Designing a minibinder against a phage regulatory CII family protein

The target, from an unclassified Methylophilus, was this sequence, possibly one domain of the protein: MELTALLQQLVAEIPHGLEIALAAINATRANKMSAQVLNNKLNPYYPADQLNESQTEAIIRVHNLYLQVSQFYASKANAVVFVLPAVSENRINVSEAFMDITRELGEACADYQTAYGDKQITRKEFKKIARGFDDVVSSVARAKAIVEAGVK

The starting design was a 90-residue minibinder: DRRRRRRIRRIMAEFLELFLEFLAAIVASARSPDPESFSPALSRLRDFIKDFAIVFFFFVSFISSDDDDDDDDDVEYLRRRLRRIRRRLR

Here is the predicted structure of the unmutated complex.
């Protein structure tokens, strides 16, 4: 899957997604792009009419898609992405962070055991298991950040 | 003892880094279009679960306890478990 196809899908899932993206692109253009031109540029089957870097960045920025795009490329590199804990958020303690890992891991393992019980895993079950382990990764990364902050 | 607690927190951080590396391998296998590639990754999880569970349970118990009654045997046990986990990841 190419980045254009990912952006097309993500924009389509957002209410008024194309309209908002178009406004962001047109904010700095003298010659305004039409909605149909943007729609064509988001269609991966029209390779001759492509987004440039500035247009791509505008779409990612206005819809805050940086995490989704980062996850897309991390997948290609056999890597994972996690969200840093919010600095102003709260008093997340180490105990709560470890309990979150326990919960997420239990859920992911339960999904696997249910799916693999007959030694067959459907594509739908496989995606659910993968999302479950993504959640485990995020919880472990968050716990690591919290623990590391307390070492100082 | 603040120095002991800092040492244990450093061990926690090292464990979580190793756990994260291991989980990244599982996630990469789960993203493969071949579902049979995922089963070997989870078999590796099963092989490591004892060491992960013991270290993980210790940290949960340590965090939940107001007791500073950790002894040097506990710290050495954890370091031995971490060395084993690191060897298996390499």
């Amino acid at each position: 899957m190419e980045l254009t196809a990912l952006l097309q899908q993500l924009v389509a899932e957002i209410p008024h997604g194309l309209e908002i993206a178009l406004a962001a692109i047109n904010a700095t253009r003298a010659n305004k792009m039409s909605a149909q031109v943007l729609n064509n540029k988001l269609n991966p089957y029209y390779p001759a009419d492509q987004l440039n870097e500035s247009q791509t960045e505008a779409i990612i920025r206005v819809h805050n898609l940086y995490l989704q795009v980062s996850q897309f490329y991390a997948s290609k590199a056999n890597a994972v992405v996690f969200v840093l804990p919010a600095v102003s958020e709260n008093r997340i303690n180490v105990s709560e962070a470890f309990m979150d890992i326990t919960r997420e891991l239990g859920e992911a393992c339960a999904d696997y055991q249910t799916a693999y019980g007959d030694k067959q895993i459907t594509r739908k079950e496989f995606k659910k298991i993968a999302r479950g382990f993504d959640d485990v990764v995020s919880s472990v990364a968050r716990a690591k950040a919290i623990v590391e902050a307390g070492v100082k | 003892d603040r120095r002991r607690r800092r040492r244990i927190r450093r061990i926690m951080a090292e464990f979580l880094e190793l756990f994260l590396e291991f989980l990244a391998a599982i996630v990469a296998s789960a993203r493969s279009p071949d579902p049979e590639s995922f089963s070997p990754a989870l078999s590796r999880l099963r092989d490591f679960i004892k060491d992960f569970a013991i270290v993980f349970f210790f940290f949960v118990s340590f965090i939940s306890s107001d007791d500073d009654d950790d002894d040097d045997d506990d710290v050495e046990y954890l370091r031995r478990r971490l060395r084993r986990i690191r060897r298996r990841l390499r």

The site was a mostly helical surface of the target, with nonpolar residues such as Phe98, Phe133, Val140 and Val147 bordered by charged Asp134, Lys144 and Glu148. The binder faced it with its first two helices. All structures and binding outcomes here were computed, not measured. Each round modified the template, the best design up to that point. Replaced residues are always the binder's, and the partners they touched are the target's.

Round 1. The replacements were p.Ala13Thr, p.Phe19Trp, p.Arg31Ser and p.Ile63Tyr. On helix 1, Ala13 had grazed Lys144, Val147 and Glu148, Phe19 had touched Val140, and Arg31 had formed a salt bridge with Asp134. On helix 2, Ile63 had met Val94, Ser95 and Phe98. Set against the template, the variant was predicted to bind more weakly. No reliable pose emerged. Crowding or the removed salt bridge may have contributed, but the effects could not be separated.

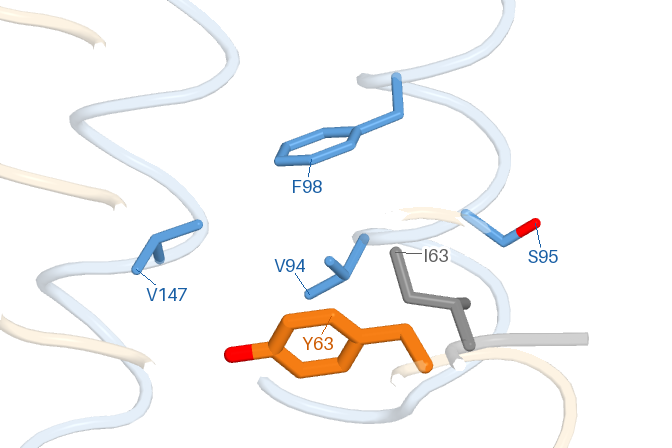
The p.Ile63Tyr replacement near target Val94, Ser95 and Phe98, with the old side chain gray, the new one orange and target residues blue. Dashes in these pictures mark polar contacts in a single prediction; the text goes by what most predictions agree on, which may be fewer bonds.

Round 2. The replacement p.Leu23Gln altered a helix 1 residue that had nestled against Phe133, Val136, Val137 and Val140. The computed binding call was weaker than for the template. The variant had no dependable placement, probably because this nonpolar patch offered an amide no hydrogen-bond partners.

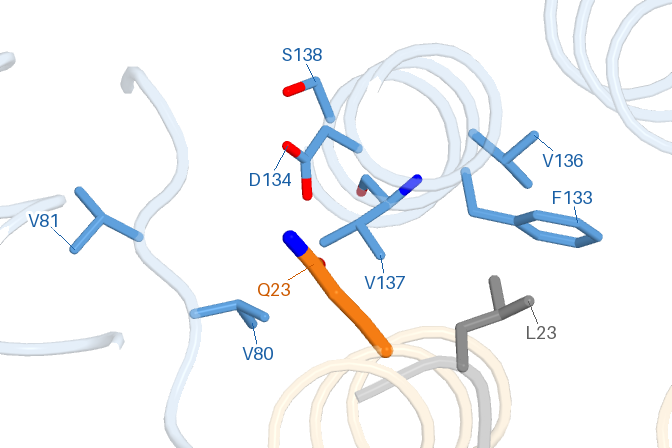
The p.Leu23Gln variant laid onto the earlier design's pose, near target Phe133, Val136 and Val137.

Round 3. Consider p.Ile26Phe, on helix 1, where isoleucine had rested against Phe133. Predicted affinity was neither raised nor lowered appreciably, and the template stayed. The ring kept Phe133 and also reached Phe126, so there was apparently room for bulk but little reward.

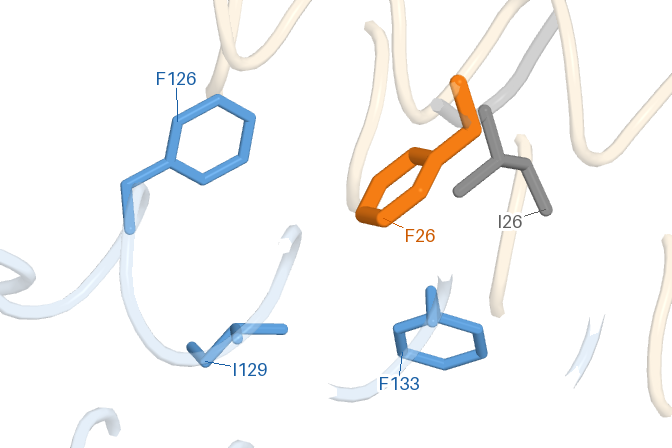
The p.Ile26Phe replacement with target Phe126, Ile129 and Phe133.

Round 4. Through p.Leu23Phe, the binder was modified again at the leucine touching Phe133, Val136, Val137 and Val140. Its predicted affinity fell, and the pose was uncertain. Since glutamine had also fared poorly, the patch seemed to require leucine's size and shape as well as its nonpolar character.

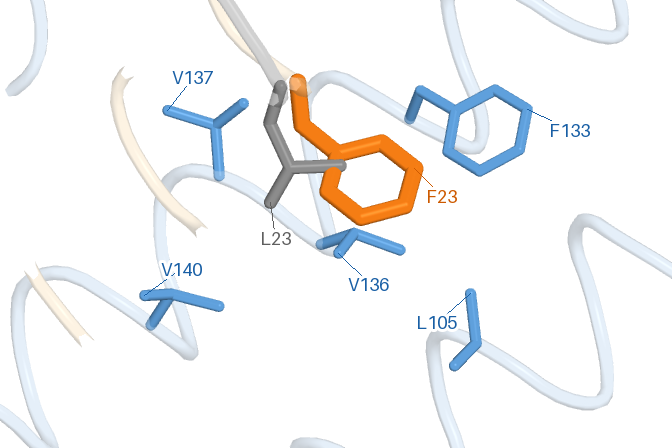
The p.Leu23Phe replacement with target Phe133, Val136, Val137 and Val140.

Round 5. The change was p.Leu16Thr, on helix 1, where leucine had lain among Phe98, Val140, Ala143 and Lys144. The expected effect was a looser hold on the target. No convincing pose was found. Short, partly polar threonine probably filled this hollow poorly, and it is also less suited to helices.

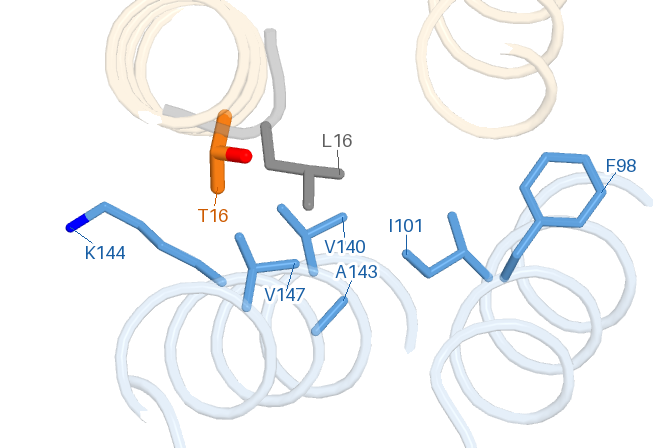
The p.Leu16Thr replacement with target Phe98, Val140, Ala143 and Lys144.

Round 6. This round combined p.Leu16Glu, p.Arg31Ser, p.Pro35Ile and p.Phe59Met. Leu16 had occupied that hollow and Arg31 had paired with Asp134, while on helix 2 Pro35 had brushed Phe126 and Phe59 had touched Phe98. The variant was predicted to bind more weakly than the template. Its placement was unreliable. Burying a charge at position 16 was a plausible cause, though not an isolated one.

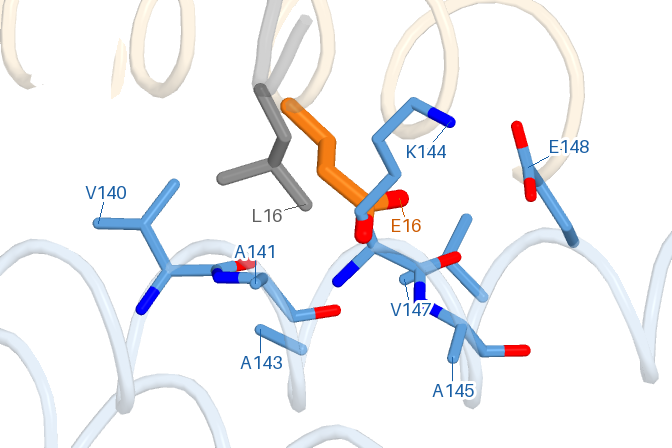
The variant containing p.Leu16Glu laid onto the earlier design's pose, near target Val140, Ala143 and Lys144.

Round 7. The replacements were p.Ala13Ile and p.Phe56Ser. Ala13 had only skimmed Lys144, Val147 and Glu148, whereas Phe56, on helix 2, had covered Phe98, Ile101 and Thr102. The computed call was greatly improved, and the variant became the template. Ile13 packed against Val147 and Glu148, and Ser56 retained only Phe98. Binder Arg6 gained a hydrogen bond to the Lys152 backbone, Arg9 reached Val151 and Arg31 reached Ala130, although Ile63 left Ser95 and Phe98. Isoleucine may have filled a gap, or serine may have relieved crowding; neither was tested alone.

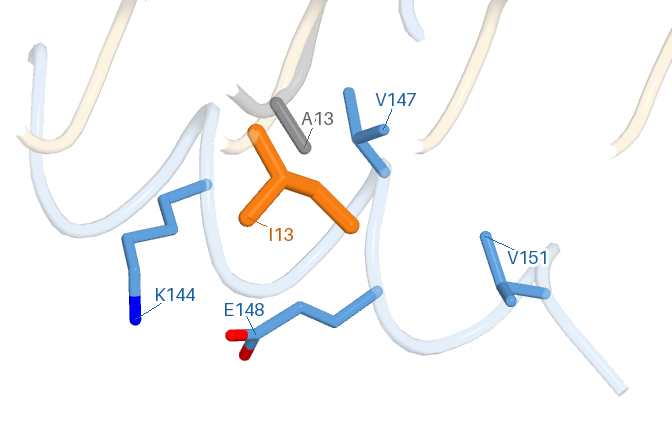
The p.Ala13Ile replacement with target Lys144, Val147, Glu148 and Val151.

Round 8. Consider p.Ile13Arg, at the residue now touching Val147 and Glu148. Relative to the template, predicted affinity was sharply lowered. Arginine touched Glu148 without forming a salt bridge and lost Val147, and the recently gained contacts of binder Arg6, Arg9 and Arg31 disappeared. Nonpolar packing here seemed to matter more than a nearby opposite charge.

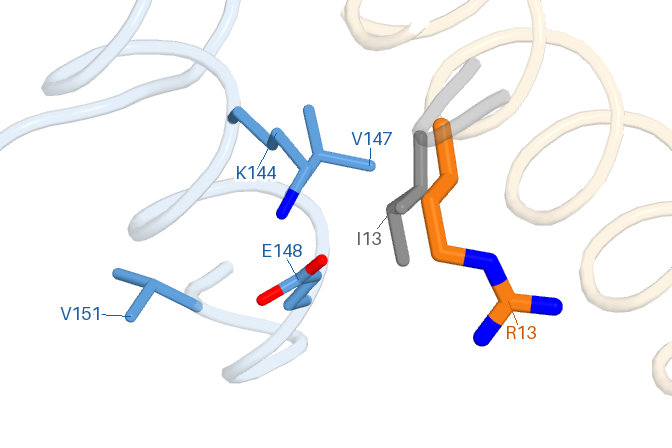
The p.Ile13Arg replacement with target Lys144, Val147 and Glu148.

Round 9. The binder was modified through p.Ala24Pro, p.Ala30Ile, p.Ile49Arg and p.Phe52Asn. On helix 1, Ala24 had touched Ala79 and Val80, and Ala30 had touched Ala130. On helix 2, Ile49 had met Leu105, and Phe52 had met Ile101 and Leu105. Predicted affinity held about steady, so the template was retained. The pose shifted: Pro24 made no lasting contact, and Ile30 reached Tyr112 and Phe133. Arg49 hydrogen-bonded to the Thr102 backbone, and Asn52 to Thr102 and the Phe98 backbone. These gains, with a salt bridge from binder Arg9 to Glu89, may have offset packing lost by binder Met12, Leu20 and Leu23.

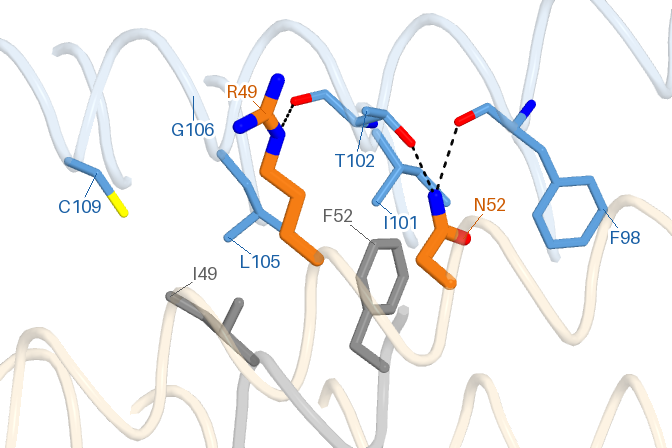
The p.Phe52Asn and p.Ile49Arg replacements with target Phe98, Ile101, Thr102 and Leu105.

Round 10. The change was p.Leu42Met, on helix 2, where leucine had leaned on Tyr112 and Phe133. The modelled hold became tighter, and this design became the template. Methionine kept both partners, binder Leu45 gained Leu105, and Arg6 lost its bond to Lys152. The flexible, sulfur-containing chain may have fitted the aromatic rings better, though the contacts alone did not explain the gain.

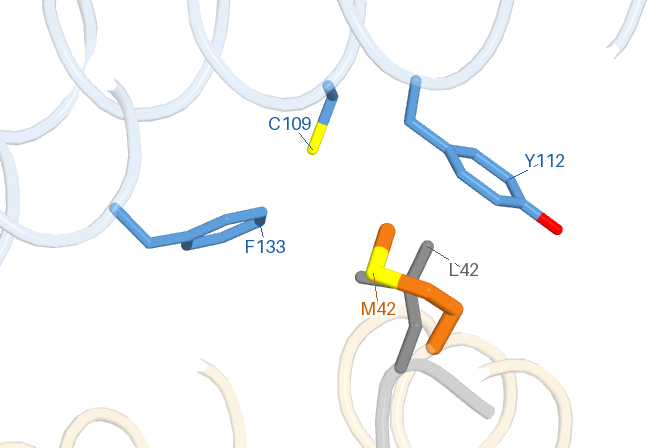
The p.Leu42Met replacement with target Cys109, Tyr112 and Phe133.

Round 11. The replacements were p.Leu20Asp and p.Leu45Ile. Leu20, on helix 1, had covered Val137, Val140 and Ala141; Leu45, on helix 2, had touched Leu105 and Phe133. Against the template, the variant was predicted to bind far more weakly. Asp20 gave up its packing for a salt bridge with Lys144, while binder Glu17 lost its own bridge to that lysine and Leu23 lost Phe133. Ile45 exchanged Leu105 for Cys109. Trading nonpolar cover for a competing charge was the likelier cause, though the pair was not separated.

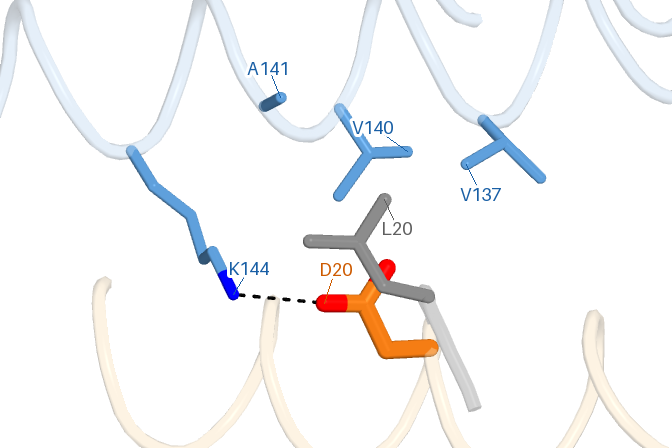
The p.Leu20Asp replacement with target Val137, Val140, Ala141 and Lys144.

Round 12. The replacement p.Ile49Val shortened a helix 2 side chain that had touched Leu105. The computed call was essentially unchanged, and the template stayed. Valine still reached Leu105, suggesting that the extra carbon had contributed little.

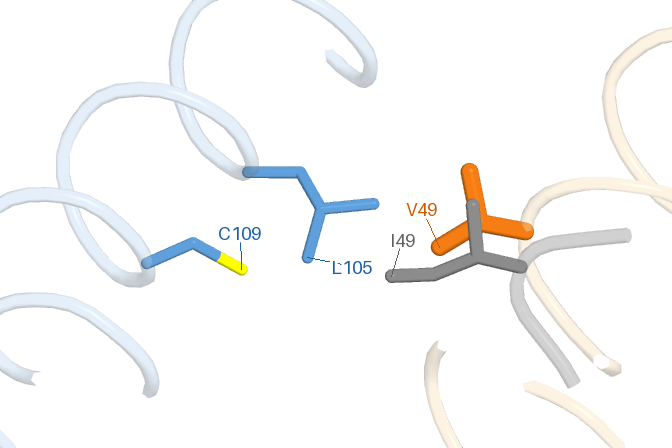
The p.Ile49Val replacement with target Leu105 and Cys109.

Round 13. Consider p.Leu16Phe, p.Glu17Asp, p.Val60Phe and p.Asp73Arg together. Leu16 had touched Phe98, Val140, Ala143 and Lys144, and Glu17 had paired with Lys144 while lying near like-charged Glu148. Val60, on helix 2, had touched Phe98; Asp73, on helix 3, had no stable partner. Predicted affinity was raised, and all four replacements entered the template. Phe16 added Ile101, and Phe60 added Val94 and Ser95. Asp17 kept the salt bridge without the close approach to Glu148, and Arg73 remained unengaged. Fuller packing and reduced repulsion could both have helped, but no single replacement could be credited.

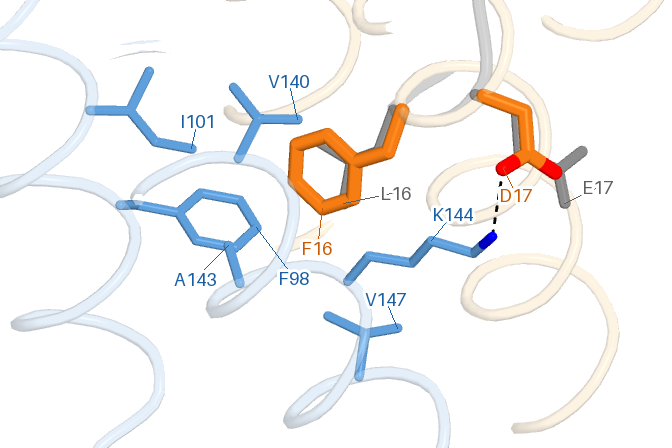
The p.Leu16Phe and p.Glu17Asp replacements with target Phe98, Ile101, Val140 and Lys144.

Round 14. The binder was modified through p.Arg2Gln, p.Phe38Tyr, p.Phe52Ile and p.Ile63Val. Arg2, on helix 1, had grazed Lys152. On helix 2, Phe38 had touched Tyr112, Phe126 and Ile129, Phe52 had touched Phe98 and Ile101, and Ile63 no longer had a steady partner. Predicted affinity fell steeply. Tyr38 exchanged Ile129 for Ile121, and Gln2, Ile52 and Val63 made no lasting contacts. Lost packing at position 52 or the added hydroxyl at 38 may have been responsible.

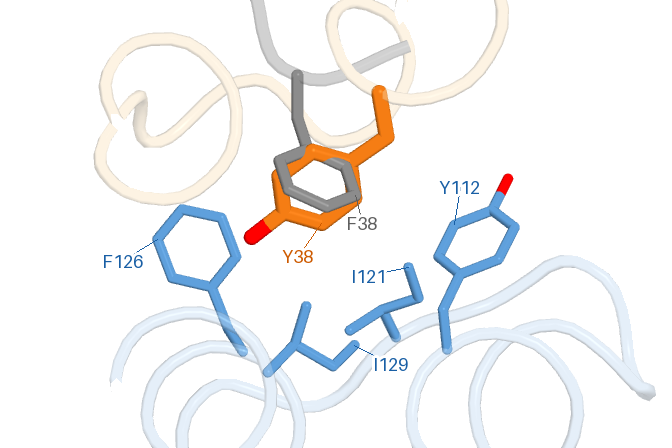
The p.Phe38Tyr replacement with target Tyr112, Ile121, Phe126 and Ile129.

Round 15. The change was p.Phe15Trp, at a helix 1 position without a steady target partner. The expected hold became looser. Tryptophan found no partner either, but binder Ala28 lost Asn78, and Ile63 took over Val94 from Phe60. The larger ring may have disturbed the binder's own packing, an effect that target contacts could not establish.

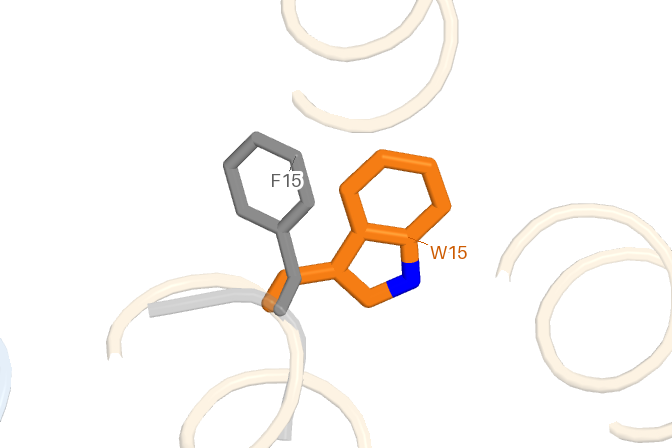
The p.Phe15Trp replacement, with no target residue close enough to be drawn.

Round 16. The replacements were p.Ile13Val, p.Leu23His, p.Ala24Gly and p.Phe60Met. Ile13 had touched Lys144, Val147 and Glu148; Leu23 had touched Phe133, Val136 and Val137; Ala24 had touched Ala79 and Val80; and Phe60 had touched Val94, Ser95 and Phe98. The variant was predicted to bind far more weakly than the template. No trustworthy pose remained. Histidine was a likely contributor, given the earlier results at position 23, and glycine may have destabilized the helix.

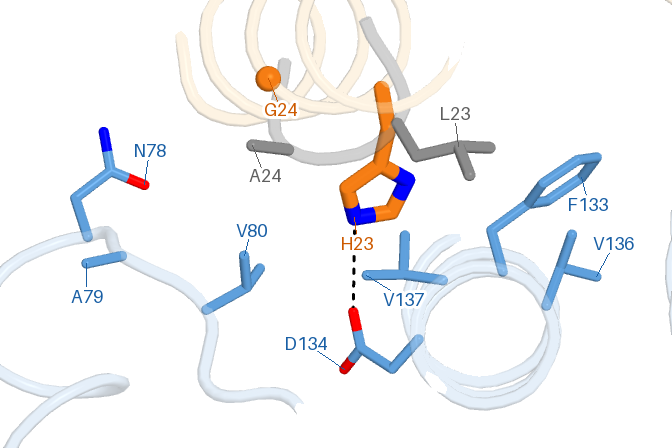
The p.Leu23His and p.Ala24Gly replacements with target Ala79, Val80, Phe133, Val136 and Val137.

The best design was therefore that of round 13, carrying p.Ala13Ile, p.Leu16Phe, p.Glu17Asp, p.Leu42Met, p.Phe56Ser, p.Val60Phe and p.Asp73Arg. It had a confidently modelled interface and was predicted to bind far better than the start.

Its sequence was: DRRRRRRIRRIMIEFFDLFLEFLAAIVASARSPDPESFSPAMSRLRDFIKDFAIVSFFFFSFISSDDDDDDDRDVEYLRRRLRRIRRRLR

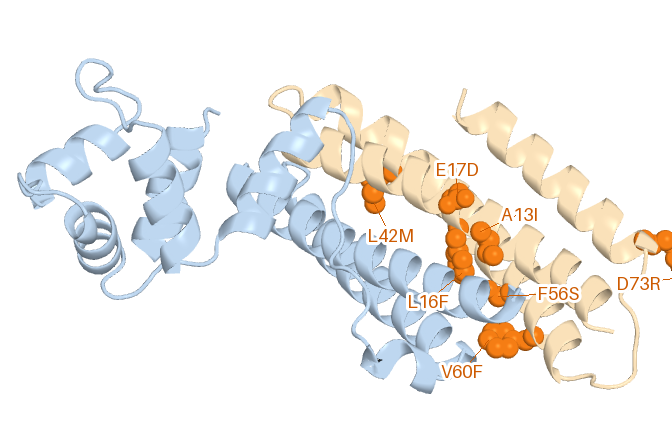
The final complex, with the target pale blue, the binder pale orange and side chains differing from the start as orange spheres.

Overall, the predictions favored a well-fitted nonpolar face. On binder helix 1, they favored isoleucine at 13 against target Val147, a large hydrophobic residue at 16 near Phe98 and Val140, and leucines at 20 and 23 over the patch around Val137. Salt bridges from binder Asp17 to Lys144 and Arg31 to Asp134 flanked this face, although neither was tested alone.

On helix 2, they favored methionine at 42 against target Tyr112 and Phe133. The best design also placed Phe38 near Phe126, and Phe52, Phe59, Phe60 and a small Ser56 around Phe98, choices supported only in combination. Binder positions 26 and 49 tolerated conservative changes.

The predictions argued against arginine at 13, small polar or charged residues at 16, extra bulk at 15, and every replacement tried for Leu23. Giving up nonpolar packing at 20 for a salt bridge also appeared to be a poor exchange.